# Designing a minibinder for a GFA family protein

The target is a GFA family protein from Pseudomonadota, possibly a single domain of it. All structures and outcomes here are computed rather than measured, and real binding may differ.

Target sequence: MMTIKGSCHCGATRFSIDVEPASLTQCTCSICSKGGALWAYYKPEDVRIEPQTSNATYRWQSMMVEHNFCPTCGCITYNRSPSWVDMKPDLANPQLSVNARLFDDYDISGLPVQVLDGKNLCRACATRTERGLHAGQSRQARPPQAYEAGRWHRLLFAF

Starting design: PPPVYSREEKIAIVRELLRLMAEGEPEAAKAVARRKQFTLDNLRDVADDFDYPVIFPVQQLIESQ

Backbone model:
């Protein structure tokens, strides 16, 4: 087992992860598409974030998702979102989305990328590869499932 | 006749459902969605106004009706 280290461009955010991702997620919703992150999902205990010299957050609409970015270099770093059990959010035990583009000395180009159609909340997702899930099809978005190898589970939507 | 909602009214309804779910009252949220006849099509019209980790549980709540 190796440790993945990651950082924003200026180094104000640094983190370490001992669990390798099995796949990455690209979400089509407006904020994710503008940011361009490739998400790897982790439990908070699996990601060690070093003390940050600068950090900024953004919340909108429901105010339930903490979008983190480096105010110095602009990198999108990680999000904290609620876990959900029986349609009730648990804000004390958030789930973490880490921008895998920030991984240092770890080649993400070989990992499968699953496209999540967050923009349209597609009723029926295409059965094709991730590239065919967006615009032009009226299909239900598939929920994220266990995208991570290792220790974390289907944590975003436990209904 | 089925109610017709403006975009702002759809957003307000989704916020109400989320508030009830956050207060630990998902059954009350279901009752509101049923009383307002709020559909999946209504939800999809405003889906991009919310973060996906938040809007997807609302979809599941409506589908559980």
């Amino acid at each position: 087992m190796m440790t993945i280290k990651g950082s924003c461009h200026c180094g104000a955010t640094r983190f370490s992860i001992d669990v390798e991702p099995a796949s990455l997620t690209q979400c089509t919703c407006s904020i994710c598409s503008k940011g361009g992150a490739l998400w790897a999902y982790y439990k908070p205990e699996d990601v060690r974030i070093e003390p940050q010299t600068s950090n900024a957050t953004y919340r909108w609409q429901s105010m339930m998702v903490e979008h983190n970015f480096c105010p110095t270099c602009g990198c999108i770093t990680y999000n904290r979102s609620p876990s959900w059990v029986d349609m009730k959010p648990d804000l004390a035990n958030p789930q973490l989305s880490v921008n895998a583009r920030l991984f240092d000395d770890y080649d993400i180009s070989g990992l499968p990328v699953q496209v999540l159609d967050g923009k349209n909340l597609c009723r029926a997702c295409a059965t094709r590869t991730e590239r065919g899930l967006h615009a032009g099809q009226s299909r239900q978005a598939r929920p994220p499932q266990a995208y991570e190898a290792g220790r974390w589970h289907r944590l975003l939507f436990a209904f | 006749p089925p109610p017709v909602y403006s975009r702002e009214e759809k957003i307000a309804i989704v916020r109400e459902l989320l508030r009830l779910m956050a207060e630990g009252e998902p059954e009350a949220a279901k009752a509101v969605a049923r009383r307002k006849q709020f559909t999946l099509d209504n939800l999809r019209d405003v889906a991009d106004d919310f973060d996906y980790p938040v809007i997807f549980p609302v979809q599941q709540l409506i589908e559980s009706q």

The binder has 65 residues and four helices. The loop between helices 3 and 4 lies against target Trp60, Gln61, Val65 and His67. To one side, binder Leu43, Ala47, Tyr52, Ile55 and Gln59 gather around target Leu121. To the other, binder Met21 rests on target Trp84 and Met87.

Each variant is made from, and compared with, the best design so far. Residues belong to the binder unless marked as the target's.

## Variant 1

Do Asp48 to Ser and Pro57 to Tyr weaken or strengthen binding?

Prediction: Neither; binding is steady, and the starting design stays.

In helix 3, Asp48 only grazes the target, whereas Ser48 makes a backbone-to-backbone hydrogen bond with target Ser30. In helix 4, Tyr57 keeps proline's contact with target Trp84 but loses target Phe159. Gains and losses may cancel.

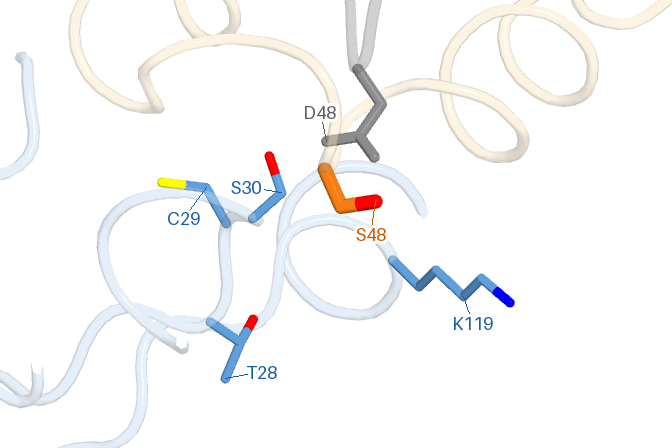
Asp48 to Ser near target Cys29, Ser30 and Lys119, with the old side chain gray, the new one orange and target residues blue. Each close-up shows one of several predicted models, with close polar atoms joined by dashes; the text goes by what most predictions agree on, which may be fewer bonds.

## Variant 2

Can I make Pro53 to Gly without losing binding?

Prediction: Yes, binding should hold steady, though the mutation is not carried forward.

Glycine gives up this helix 4 position's packing against target Ser81 but keeps the backbone hydrogen bond to target Trp84. The proline ring seems dispensable.

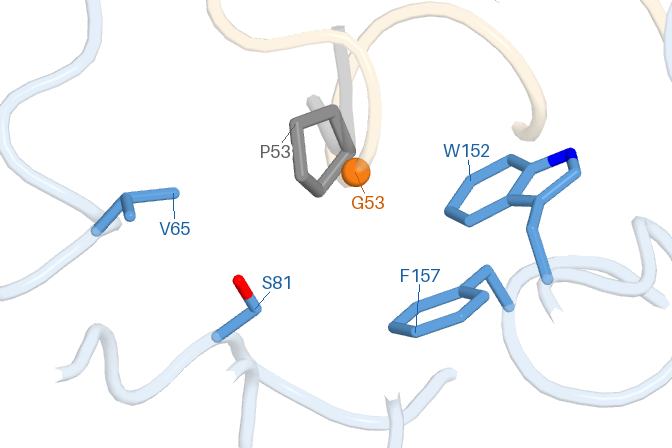
Pro53 to Gly near target Val65, Ser81 and Phe157.

## Variant 3

Do Leu43 to Gln, Asp49 to Lys, Val54 to Pro and Glu63 to Ala strengthen binding?

Prediction: No, binding gets much weaker.

The model cannot place this variant reliably. Originally, Leu43 covers target Leu121, Asp49 makes a backbone hydrogen bond to target Gln61, and Val54 touches target Ser62 and Met64; Glu63 has no lasting contact. Lost hydrophobic packing or a proline distorting helix 4 could be responsible.

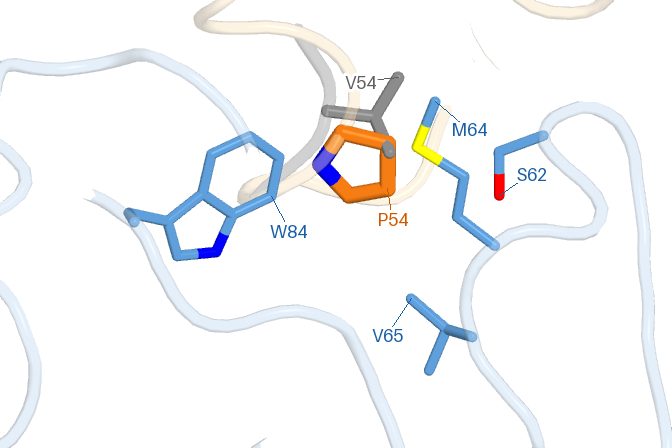
Val54 to Pro near target Ser62, Met64 and Trp84.

## Variant 4

What does Leu40 to Tyr do to the interaction?

Prediction: It tightens the interaction, making this the best design so far.

Leu40, in helix 3, has no consistent target contact. Tyrosine packs against target Leu121 and Arg123 and hydrogen-bonds to the Leu121 backbone, so its longer reach and hydroxyl probably both help. Glu63 also gains a salt bridge to target Arg123.

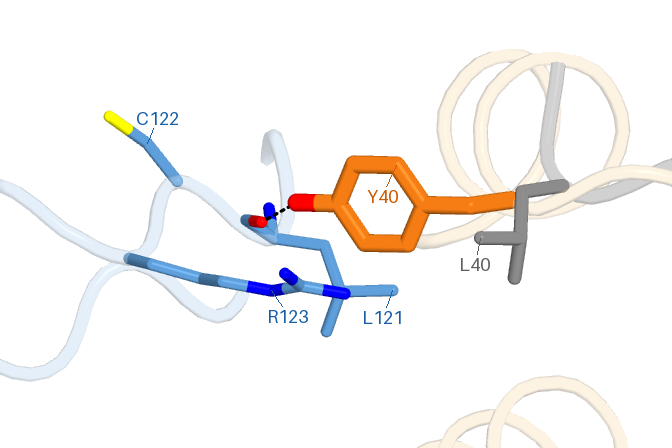
Leu40 to Tyr near target Leu121, Cys122 and Arg123.

## Variant 5

Do Ala12 to Glu, Met21 to Leu, Tyr40 to Leu and Asn42 to Asp weaken or strengthen binding?

Prediction: They weaken it, so the Tyr40 design stays.

Positions 12 and 42 make no steady contact before or after, and Leu21 touches target Trp84 and Met87 as methionine does. Leu40 surrenders all of tyrosine's contacts, the likeliest cause given variant 4.

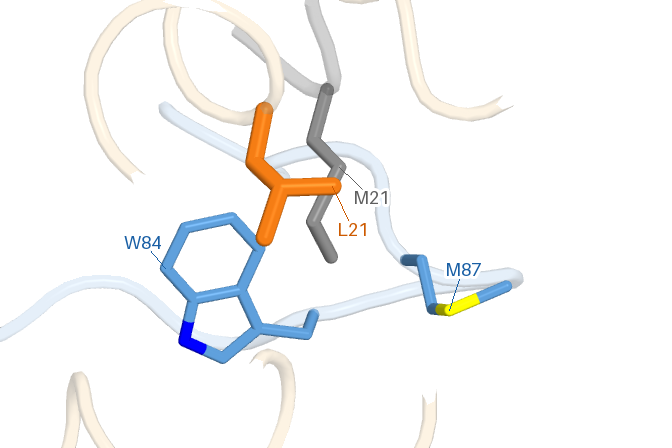
Met21 to Leu near target Trp84 and Met87.

## Variant 6

Can I make Met21 to Ile, Pro26 to Tyr, Tyr52 to Ile and Pro53 to Tyr without losing binding?

Prediction: No, binding likely drops sharply.

No dependable binding arrangement emerges. Beforehand, Met21 and Pro26 meet target Met87, Tyr52 lies on target Leu116, Gly118 and Leu121, and Pro53 sits against target Val65 and Ser81. Moving the aromatic bulk from 52 to 53 may spoil the fit, but no mutation is isolated.

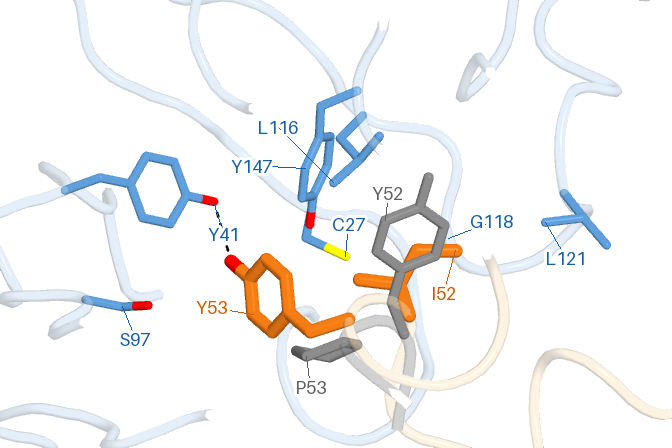
Pro53 to Tyr and Tyr52 to Ile near target Tyr41, Ser97 and Leu116.

## Variant 7

Do Pro53 to Gln and Gln60 to Asn strengthen binding?

Prediction: Yes, they strengthen it, and both are carried forward.

Gln53 keeps proline's contacts and also reaches target Phe157. Further along helix 4, Gln60 only brushes target Met87, whereas Asn60 hydrogen-bonds to target Arg154 and touches target Ala158. Tyr52 shifts toward target Cys27 and Cys32 and hydrogen-bonds to target Tyr41. Either mutation could drive the gain.

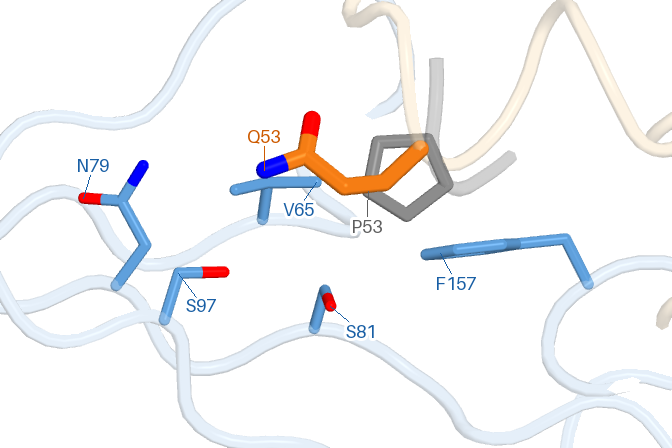
Pro53 to Gln near target Val65, Ser81 and Phe157.

## Variant 8

What do Pro26 to His, Asn60 to Lys, Leu61 to Phe and Glu63 to Gln do to the interaction?

Prediction: They loosen it; variant 7 remains the best design so far.

Target Arg154 loses both its hydrogen bond from Asn60 and its salt bridge with Glu63. Lys60 lies on target Met87 and Phe159 instead, perhaps a poor exchange. His26 loses proline's contact with target Lys88, while Phe61, like leucine, touches target Met87.

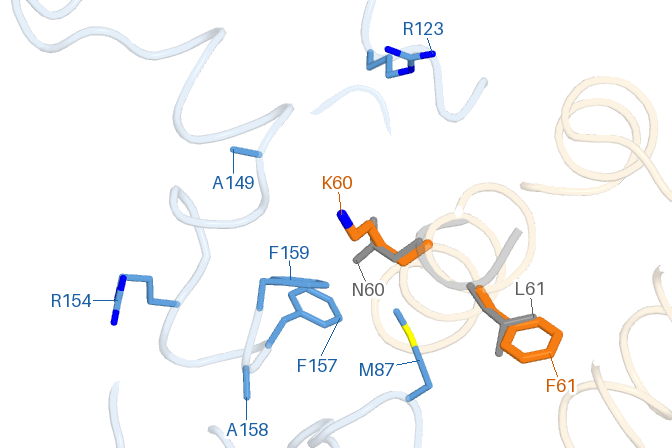
Asn60 to Lys and Leu61 to Phe near target Met87, Arg154 and Phe159.

## Variant 9

Do Leu43 to Asp and Pro57 to Val weaken or strengthen binding?

Prediction: They weaken it greatly.

The variant's position on the target is uncertain. Aspartate would put a charge where Leu43 meets hydrophobic target Leu121, a plausible penalty. Valine could also disturb the fit of Pro57 against target Trp84 and Phe157.

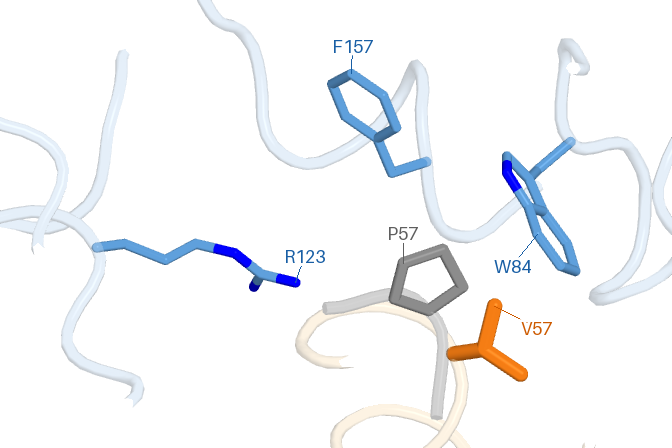
Pro57 to Val, laid onto the earlier design's pose, near target Trp84 and Phe157.

## Variant 10

Can I make Pro26 to Leu and Phe50 to Ile without losing binding?

Prediction: No, binding likely falls steeply.

In helix 2, position 26 trades target Lys88 for target Met87. In the loop, Phe50 packs against target Gln61, whereas Ile50 only skims target Trp60. The flat ring may support the loop better than a branched side chain, though Leu26 may share the blame.

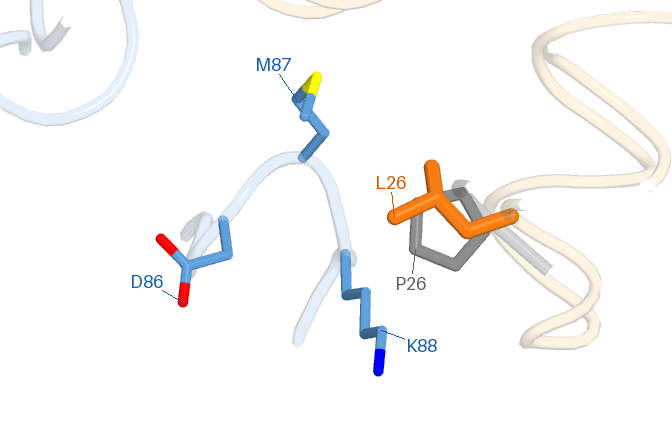
Pro26 to Leu near target Asp86, Met87 and Lys88.

## Variant 11

Do Tyr52 to Ser and Gln59 to Lys strengthen binding?

Prediction: No, binding gets weaker.

Tyr52 fills a pocket lined by target Cys27, Cys32, Tyr41, Leu116 and Trp152. Serine makes only glancing contacts and loses the hydrogen bond to target Tyr41. Lys59 still touches target Leu121, so the emptied pocket is the likelier cause.

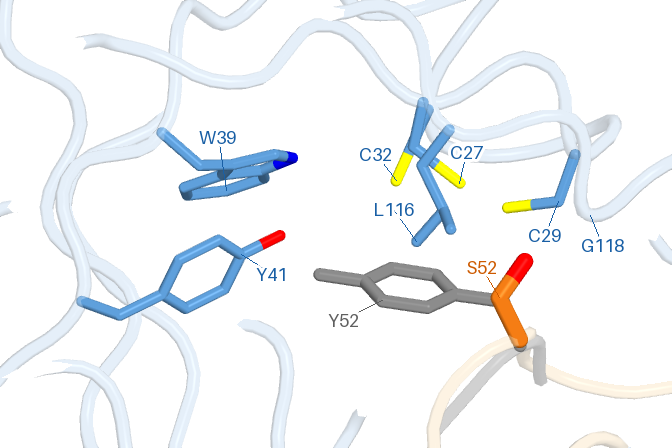
Tyr52 to Ser near target Cys27, Cys32, Tyr41 and Leu116.

## Variant 12

What do Asp49 to Glu, Asp51 to Ser, Ile55 to Thr and Glu63 to Lys do to the interaction?

Prediction: They loosen it severely.

Glu49 still hydrogen-bonds to target Gln61, but Ser51 loses aspartate's hydrogen bonds to target Trp60 and His67. The smaller, more polar Thr55 hardly reaches target Leu121, and Lys63 cannot pair with positively charged target Arg154. These losses may add up.

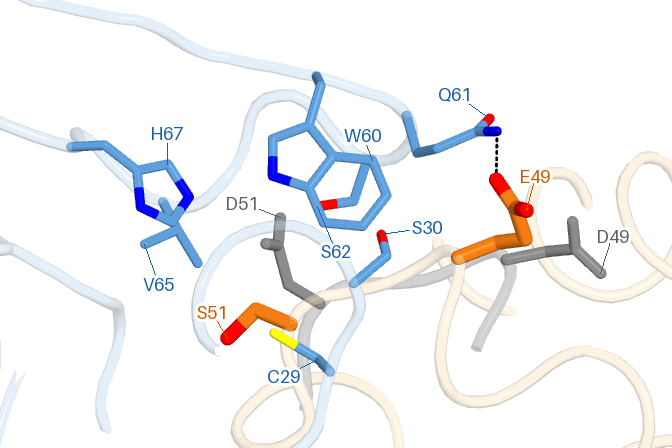
Asp51 to Ser and Asp49 to Glu near target Trp60, Gln61 and His67.

## Variant 13

Do Gln53 to Ser and Glu63 to Arg weaken or strengthen binding?

Prediction: They weaken it greatly.

Ser53 hydrogen-bonds to target Ser81 but no longer touches target Val65 or Phe157. Arg63 loses the salt bridge to target Arg154 and may be repelled. Since glycine is tolerated at 53 in variant 2, the charge reversal is the stronger suspect.

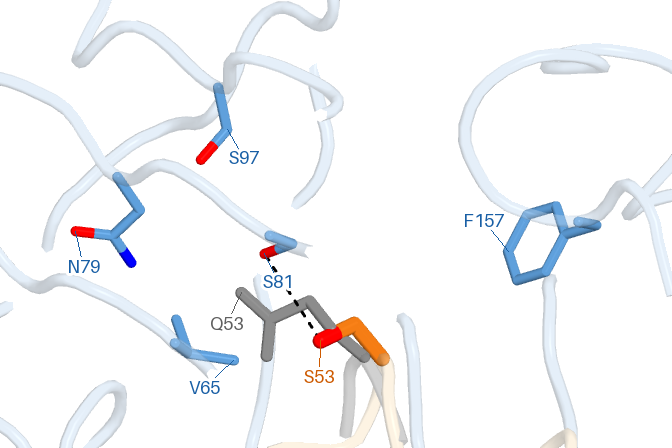
Gln53 to Ser near target Val65, Ser81 and Phe157.

## Variant 14

Can I make Ala47 to Asn without losing binding?

Prediction: No, binding likely drops sharply.

Asn47, in helix 3, keeps alanine's contact with target Leu121 and adds hydrogen bonds to the backbone of target Gly118 and Lys119. Its neighbors suffer, however: Arg44 loses target Asn120 and Asp48 loses target Lys119. Asparagine may crowd this spot, or cost more to bury than its bonds repay.

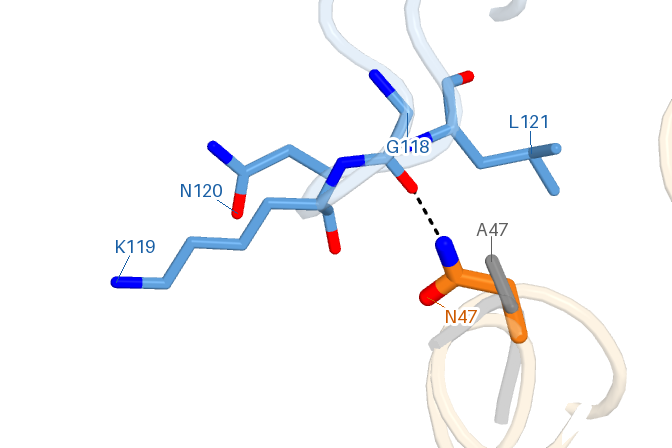
Ala47 to Asn near target Gly118, Lys119 and Leu121.

## Variant 15

Does Asp49 to Tyr strengthen binding?

Prediction: No, binding gets much weaker.

Asp49 makes a backbone hydrogen bond to target Gln61. Tyrosine also bonds to that residue and adds packing against it and target Trp60, so its own contacts do not explain the drop. Neighboring Asp48 loses much of its hold on target Ser30, suggesting that the end of helix 3 is disturbed.

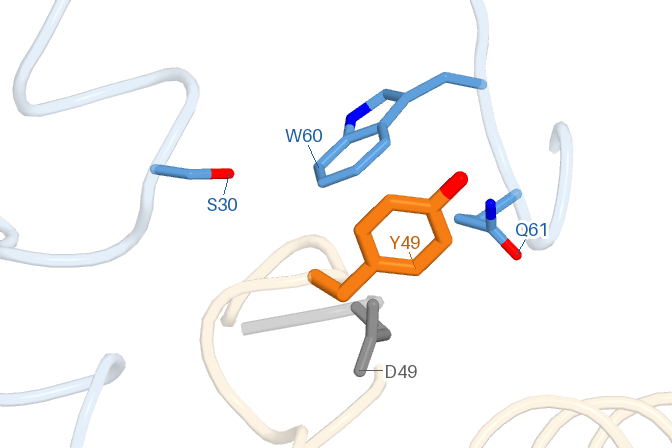
Asp49 to Tyr near target Ser30, Trp60 and Gln61.

## Variant 16

What do Arg7 to Lys, Ala22 to Met, Tyr52 to His and Gln59 to Ala do to the interaction?

Prediction: They tighten it, and all four are kept.

In helix 1, Ala22 scarcely reaches the target, while Met22 nestles among target Met64, Pro82, Trp84 and Pro89. His52 keeps the hydrogen bond to target Tyr41, trading some pocket contacts for target Phe157. Ala59 largely lets go of target Leu121, and position 7 has no steady contact either way. The new hydrophobic packing is an appealing explanation, but is not tested alone.

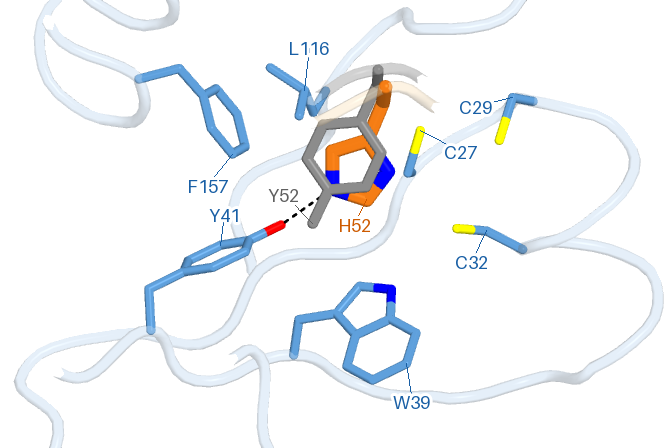
Tyr52 to His near target Cys27, Tyr41, Leu116 and Phe157.

## What this target wants

The best design overall is variant 16, which carries Lys7, Met22, Tyr40, His52, Gln53, Ala59 and Asn60. It is predicted to bind far better than the start, with a confidently modelled interface.

Final design: PPPVYSKEEKIAIVRELLRLMMEGEPEAAKAVARRKQFTYDNLRDVADDFDHQVIFPVANLIESQ

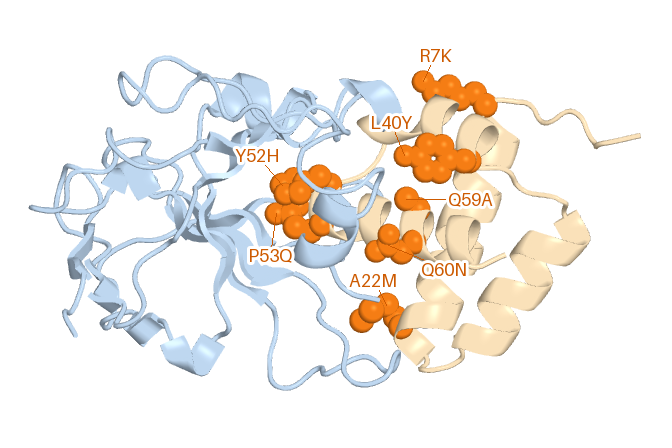
The whole final complex, target pale blue and binder pale orange, with side chains that differ from the start as orange spheres.

The predictions favor a close, mostly hydrophobic fit around target Leu121: Tyr40 with its hydrogen bond, Leu43, a small Ala47, Ile55 and Phe56. They also favor Asp49 and Phe50 beside target Gln61, Asp51 bonded to target Trp60 and His67, and a ring at 52 that can hydrogen-bond to target Tyr41. Met21 and Met22 cover target Trp84, Gln53 and Asn60 engage target Phe157, and an acidic Glu63 pairs with target Arg123 and Arg154.

They argue against polar replacements at 43 and 55, asparagine at 47, tyrosine at 49, serine at 51 or 52, and a positive charge at 63. The evidence is firmest at 40, 47 and 49, where mutations are tested singly; the rest is inferred from combinations and modelled contacts.